Designing a minibinder against a fimbrial protein

A tryptophan offers its broad, flat ring from a strand of the target, a fimbrial protein from Morganellaceae. A second tryptophan, small hydrophobic residues and arginines also belong to the site. The binder has 76 residues. All structures and outcomes here are computed predictions, and none is measured.

Target sequence: MWKWRVFSFILSSSILPFAGASYHVIIDGGALHLRGALVAPACTVATGSRSQVVDMGQVRSNQFNGTGSDALPVSFFIRLTDCTTVASRNVGITFWGQSDHVDPHILQITSRMNAAQGVGIALFTAEGEPIHPNTMLPAVHTLHDGDNRLQFIAKYRATKPEVIGGIAEATAWFSLTYP

Starting binder: MKPVAFYWPEDEDEDEGLGDIAEFDTDLSLDEYIELVKEDIRENPDDPDAEVYIAEVFDLETQKFHRYRVPVKKEN

A model of the two together, with the target as the first chain:
């Protein structure tokens, strides 16, 4: 007499990753390269602000809260010297650069070997208003005679649910204008 | 196209001041626009001692930077 055994397949034998192996991708070597000038000279852009590198720092992918979330605010300045406020006290700014393919309101990470993916660089005024690339934002600062410092904030923004770690560099030009 | 142009003397690194050509809408092609930029640089150089400028044009529609060497002198 033969008896047939039913084979039960164990569906789950999943191998959990070892607990010491954390799957956090690192955005490493983040930088925002800025170059720019005044369109109409009532000031001088200080030499250190005409071309600067903003060190964005490292961020782990788990510091984002899904697509559209921001991480790691970094302040930077554009310093103006020898300002005269005879004609206008307001200055506007445009940041010129490639916008992200997924989110056109932020800067694209430069395409290169080992570039980070699923992330871009968002820009803000010191008051936290978003600055969209390639769009003039009027009256971001009220000038005083002499020296002025325009403060801005850069943040990483996730454009995908999963960020792929790598080098996160972006380049932008800026132009300062009197509205 | 919606161009913006930046230019500086070649013998100065990218750290030096920029001259903006102003942004505007134009019916010109990129090739036609860059020739106007080159002409403007040659007629009104910011540094009269510079022999070559670098011009960089940003095309807002393609969102690409285009870089050119612009000799501004001369006749020797």

At the start, binder F6, W8, E56 and F65 surround target W173, while binder V4, F6, F58 and L60 meet target W96. A script chooses the mutations, always in the binder. Each candidate is compared with the parent, the best design so far.

What would you expect from E16L/L18Y/L60N/F65G? E16 grazes target R50 and L18 target A37. L60 rests on target W96 and N134, and F65 on target G97 and W173.

Result: Expect weaker binding, so the parent stays. The candidate cannot be placed reliably. Removing hydrophobic cover from both target tryptophans is a plausible cause, though no mutation is tested alone.

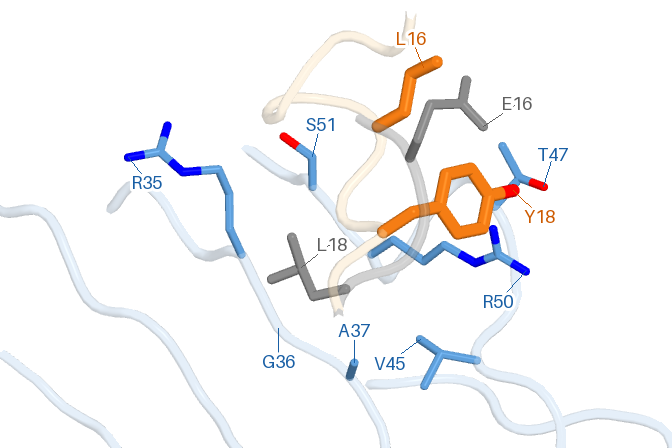
E16L and L18Y overlaid on the parent's pose near target A37 and R50, with old side chains gray, new ones orange and target residues blue. These views use one predicted model apiece and draw its polar contacts as dashes; only those that persist from model to model count as bonds in the text.

Does I21V/E56I/P71N leave predicted binding unchanged? E56 lies against target W173 and hydrogen-bonds to it, while I21 and P71 have no lasting contact.

Result: No, predicted binding goes up, and this becomes the parent. I56 still touches target W173, without the hydrogen bond; V21 and N71 make no consistent contact. A hydrophobic neighbor may suit the ring better than a charge that must shed water, but the credit belongs to the set.

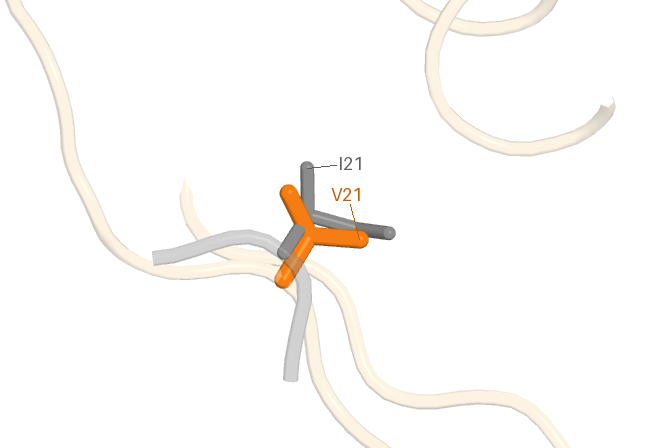
I21V, with no target residue close enough to draw.

Does predicted binding survive G17A/G19A intact? G17, in a loop, brushes target R50. G19, in the second strand, makes no regular contact.

Result: Yes, and it is predicted to improve, so both alanines are carried forward. A19 sits against target A37 and forms a backbone hydrogen bond with target L38, while A17 still only brushes R50. Binder E14, E16 and L18 gain contacts with target R35, T47 and V45, respectively. Alanine is less flexible than glycine and may steady this stretch for pairing with the target's strand.

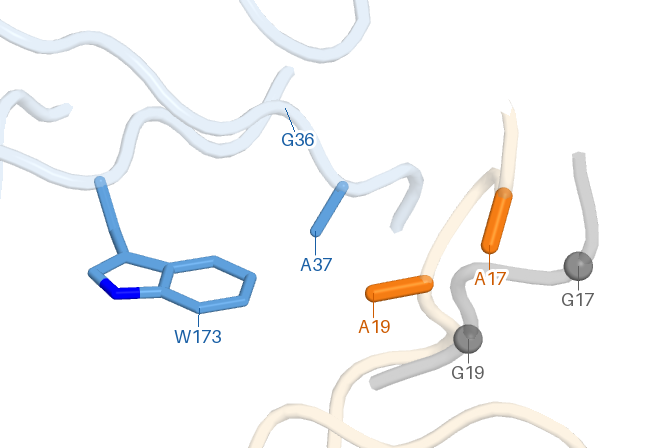
G19A and G17A with target G36, A37 and W173.

What is your call on W8Y/V21W: keep, cut or indifferent? W8 leans on target W173, and V21 now touches target L38 and V39.

Result: Cut; predicted binding is far worse, with no dependable pose. Tryptophan may be too bulky for position 21, and tyrosine offers a smaller ring to target W173. Either could be responsible.

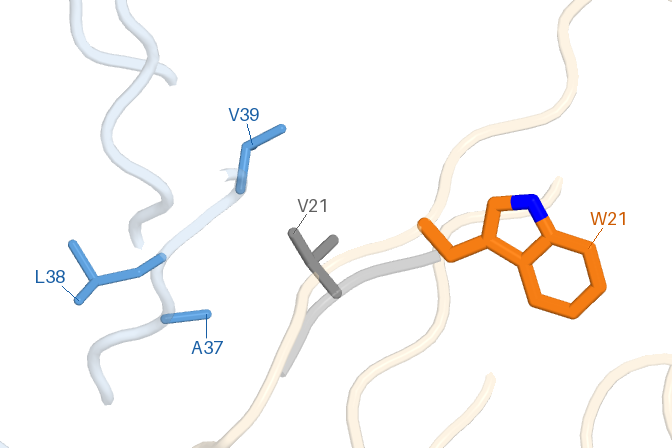
V21W overlaid on the parent's pose beside target A37, L38 and V39.

Claim: D13L/E16Y and the parent are predicted to bind about equally. D13 has no stable contact, while E16 touches target T47 and takes part in a backbone hydrogen bond with target R50. True or false?

Result: False; the candidate is predicted to bind worse and is dropped. L13 stays clear of the target. Y16 lies against target R50 without the hydrogen bond, and binder E14 and L18 lose contacts too. Removing acidic residues near the target's arginines may unsettle the loop.

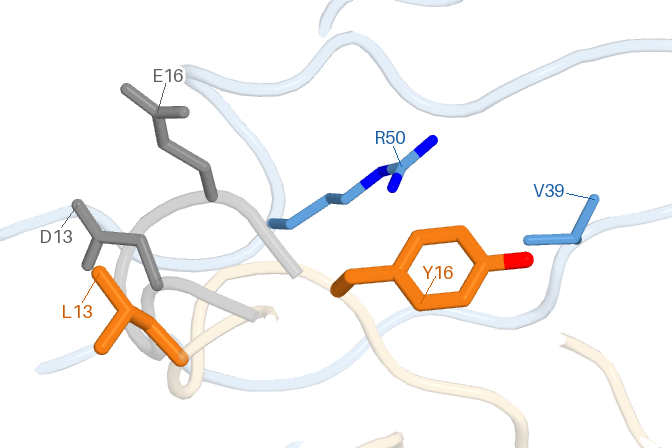
E16Y and D13L with target V39 and R50, the parent overlaid on the new pose.

What would you expect if E14S/A17Y/F58Y were applied? E14 holds target R35 through a salt bridge and a backbone hydrogen bond. A17 skims target R50, and F58 covers target W96, G97 and N134.

Result: Expect weaker binding; the parent stands. Y17 reaches target R35, R50 and W173, and Y58 adds hydrogen bonds to target G97 and N134. However, S14 lets go of R35, and binder E16 and L18 lose contacts. The additions apparently fail to repay the loop's losses.

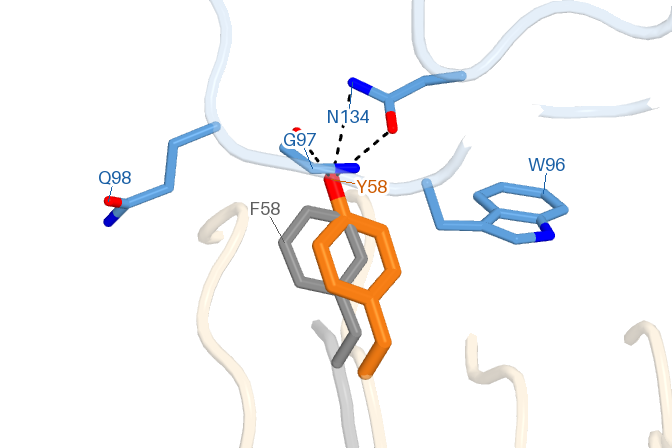
F58Y with target W96, G97, Q98 and N134.

Does F6K/A17F/E23R/L60H leave predicted binding unchanged? F6 spans target A37, W96 and W173. A17 skims target R50, E23 touches target W96, and L60 touches target N134.

Result: No, predicted binding falls sharply, and the set is discarded. No trustworthy pose emerges. Trading the ring between the target's tryptophans for a charged lysine is one likely cost.

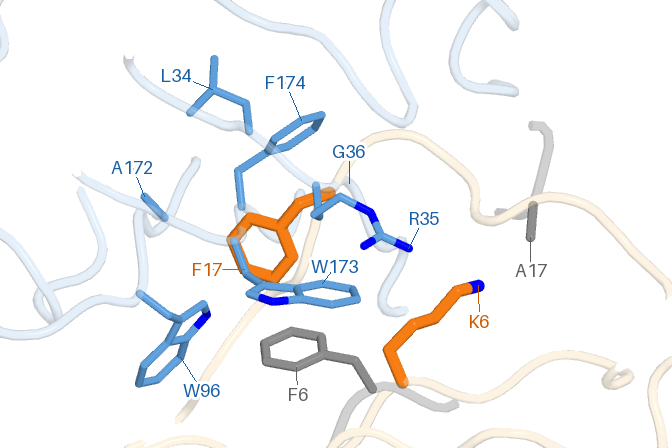
F6K and A17F overlaid on the parent's pose near target R35, W96 and W173.

Does predicted binding survive E16L/A19F/F58A/F65L intact? E16 meets target T47 and R50, and A19 meets target A37 and L38. F58 lies on target W96, G97 and N134, and F65 on target G97 and W173.

Result: No, it is predicted to weaken greatly, so the parent remains. The binder's placement is uncertain. The set removes aromatic cover from the target's tryptophans and may crowd the strand pairing at position 19.

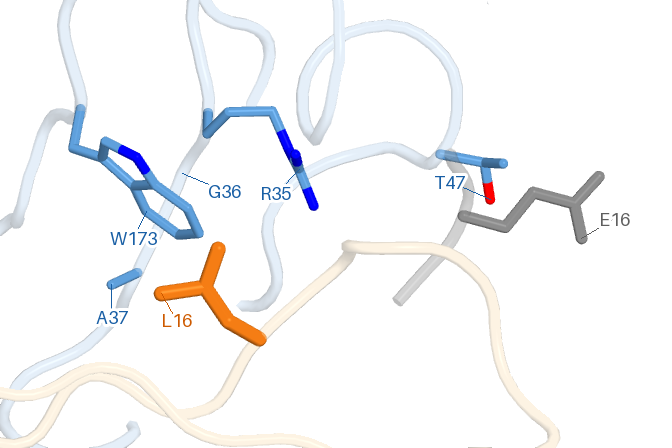
E16L overlaid on the parent's pose near target R35, A37 and T47.

Keep, cut or indifferent on F6I/V21L/I56L/Q63S? F6 touches target A37 and both tryptophans, V21 target L38 and V39, and I56 target W173. Q63 rests on target Q98 and hydrogen-bonds to target S99.

Result: Cut; predicted binding worsens greatly, and no convincing pose is found. The first three mutations stay hydrophobic, so shape may matter as well as greasiness. Serine may also be too short to replace the glutamine.

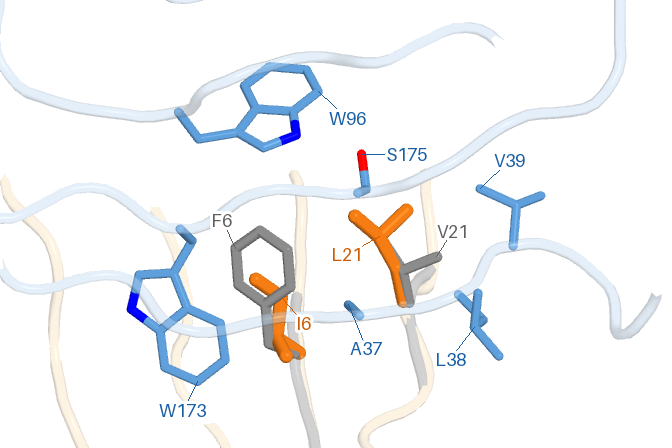
F6I and V21L overlaid on the parent's pose near target L38, V39, W96 and W173.

Claim: F6W/F58W/L60W matches the parent in predicted binding. F6 contacts target A37, W96 and W173, F58 contacts target W96, G97 and N134, and L60 contacts target N134. True or false?

Result: False; predicted binding is far worse, and the candidate is rejected. It finds no reliable position on the target. Three tryptophans added so close together probably overfill the space.

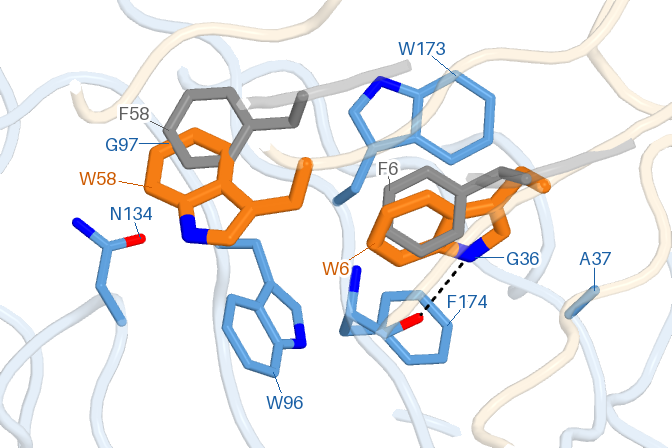
F6W and F58W with target W96, G97, N134 and W173.

What would you expect from P3Y/D15E/D20T/A22I? D15 lightly touches target T47, R50 and S51, and D20 grazes target L38. P3 and A22 have no regular contact.

Result: Expect stronger binding; this is the new parent. The mutated residues touch the target no more than before, but their neighbors do. Binder V21 gains a backbone hydrogen bond with target L38, A17 gains one with target R35, and A19 reaches target W173, although L60 leaves target N134. Threonine and isoleucine favor strands, so they may firm up the pairing indirectly.

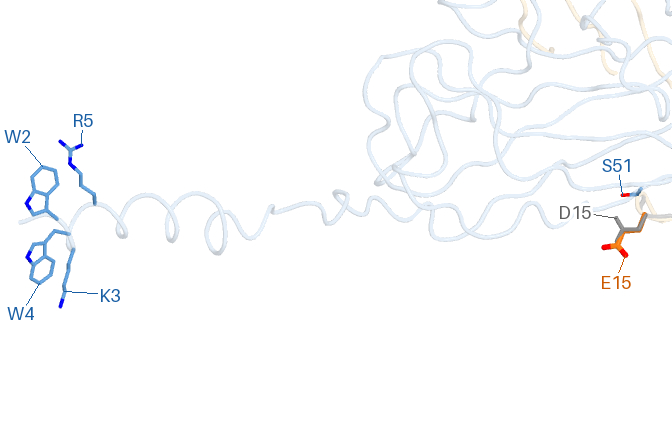
D15E with target W2, K3, W4, R5 and S51.

Does V4N/F58D/Q63N/F65M leave predicted binding unchanged? V4 touches target W96, F58 target W96, G97 and N134, and F65 target G97 and W173. Q63 engages target Q98 and S99.

Result: No, predicted binding drops steeply, and the parent stays. The pose cannot be trusted. Polar side chains probably make poor cover for target W96, and the shorter asparagine may miss target S99.

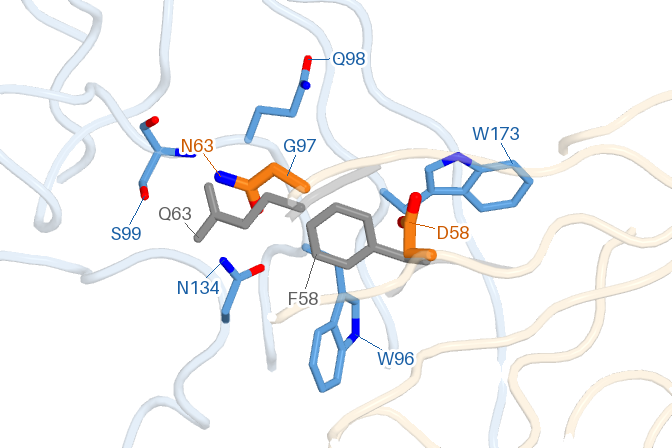
Q63N and F58D overlaid on the parent's pose near target W96, Q98, S99 and N134.

Does predicted binding survive T26E/D40E/K64I intact? These residues lie in a loop, the helix and the fourth strand, none in sustained contact with the target.

Result: Yes, predicted binding is about the same, and the parent is retained. The new side chains also stay off the target, which probably explains the tolerance. Binder L60 regains target N134, while V21 loses target A37.

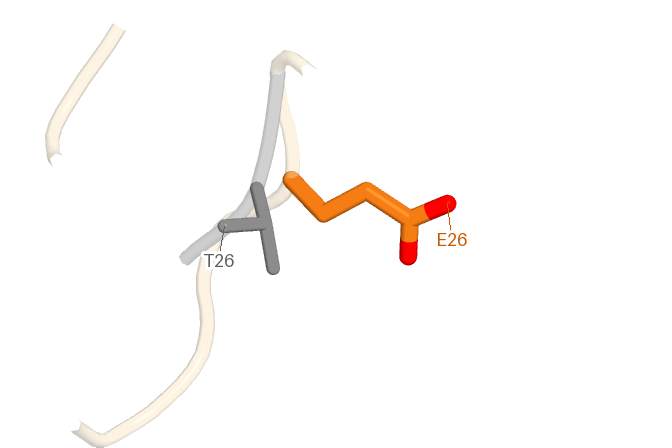
T26E, with no target residue within drawing range.

What is your call on F6L/L18V/T20E/L60F? F6 spans target A37, W96 and W173, and L18 lies against target L38, V45 and R50. T20 grazes target L38, and L60 now touches target W96.

Result: Cut; predicted binding is much worse, with no credible pose. Smaller side chains at 6 and 18 may leave gaps, and glutamate favors a strand less than threonine does.

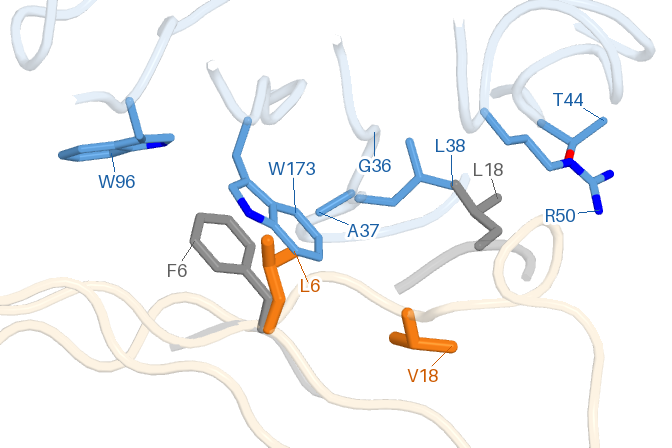
L18V and F6L overlaid on the parent's pose near target L38, R50, W96 and W173.

Claim: I34L/H66N and the parent are predicted to bind about equally. Neither I34, in the helix, nor H66, in the fourth strand, holds a target contact. True or false?

Result: False; the candidate is predicted to bind worse and is dropped. Neither new residue engages the target, yet the loop shifts. Binder E14 gains a salt bridge to target R35, while E16 loses target T47 and R50, and A17 its bond to R35. The contacts do not explain how the effect travels.

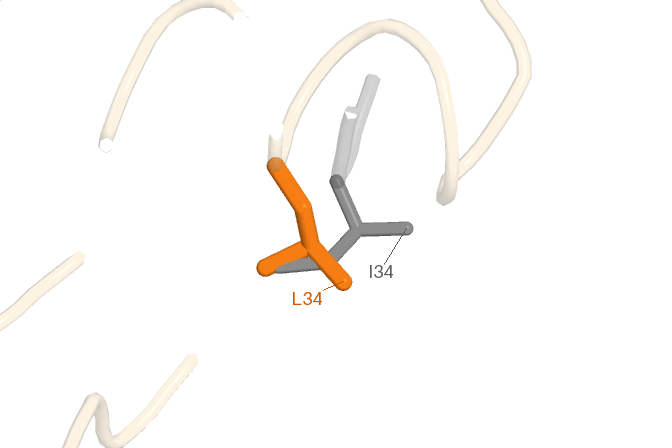
I34L, with no target residue near enough to show.

What would you expect from K64I/H66N/V70I? All three positions are in the fourth strand, without consistent target contacts.

Result: Expect roughly unchanged binding; the parent stays. The new residues remain off the target, and binder A19 loses its touch on target W173. Since H66N is tolerated here, I34L becomes the likelier cause of the previous loss, though it is never tested alone.

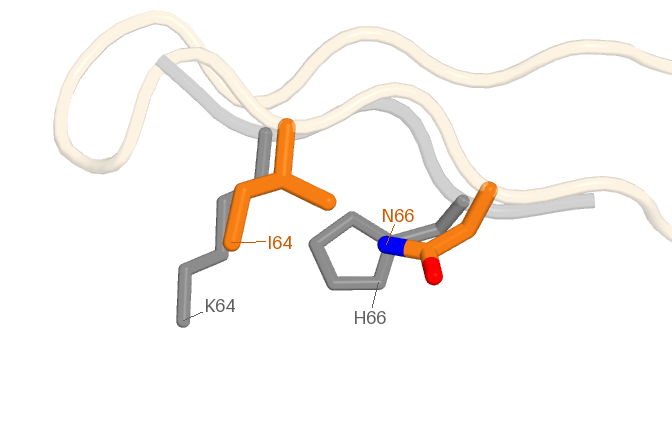
K64I and H66N, with no target residue close enough to draw.

Does E15D/V21F leave predicted binding unchanged? E15 brushes target T47, R50 and S51. V21 nestles against target A37, L38, V39 and S175, its backbone bonded to that of L38.

Result: No, predicted binding goes down, and the candidate is set aside. D15 hydrogen-bonds to the backbone of target G48 and S51, but F21 has no lasting contact. Binder E14 trades its backbone bond to target R35 for a salt bridge, and E16 and A17 lose contacts. The ring probably does not fit where valine does.

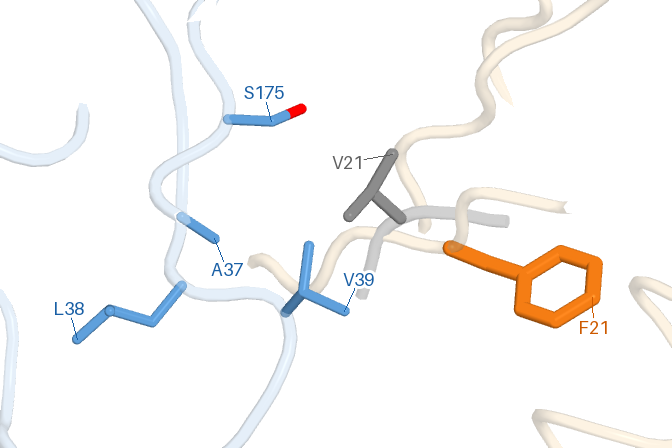
V21F with target A37, L38, V39 and S175.

Does predicted binding survive F6Q/E15R/A17V/E23S intact? F6 touches target A37 and both tryptophans, and E15 brushes target T47, R50 and S51. A17 has a backbone hydrogen bond with target R35. E23 lies on target W96 and hydrogen-bonds to target S175.

Result: No, it is predicted to weaken greatly, and the parent stands. No reliable pose is obtained. Glutamine probably cannot replace the aromatic packing, and R15 may be repelled by target R50.

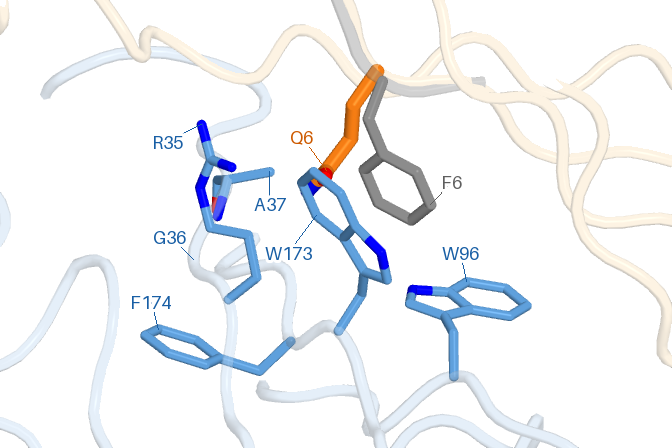
F6Q overlaid on the parent's pose near target A37, W96 and W173.

The best design carries I21V/E56I/P71N, G17A/G19A and P3Y/D15E/D20T/A22I. It is predicted to bind far better than the start, and its interface is modelled with confidence.

Final binder: MKYVAFYWPEDEDEEEALATVIEFDTDLSLDEYIELVKEDIRENPDDPDAEVYIAIVFDLETQKFHRYRVNVKKEN

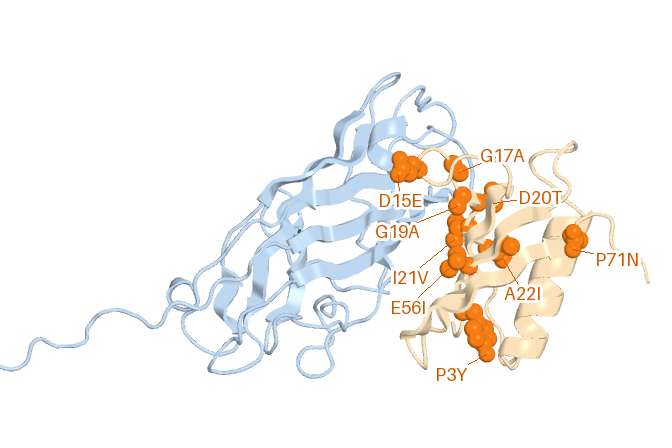
The final complex, target pale blue and binder pale orange, with side chains that differ from the start as orange spheres.

The predictions favor a binder that covers target W96 and W173 with well-fitted hydrophobic side chains. Binder F6 bridges both, supported by V4, F58 and L60 at W96 and by W8, I56 and F65 at W173. Every candidate replacing F6, F58 or F65 fares worse, though always with other mutations present.

They also favor a binder strand paired with target G36 to L38, with small A19 and V21 facing the target and strand-forming T20 and I22 alongside. In the preceding loop, binder E14, E16 and A17 make backbone hydrogen bonds with target R35 and R50, and L18 supplies hydrophobic contact. At the edges, the long polar side chains of binder E23 and Q63 reach target S175 and S99.

The predictions argue against bulk at binder positions 17, 19 and 21, charged or polar replacements for the aromatic residues, and removing the loop's acidic residues. They also caution that a new hydrogen bond or salt bridge may not repay disturbed contacts nearby.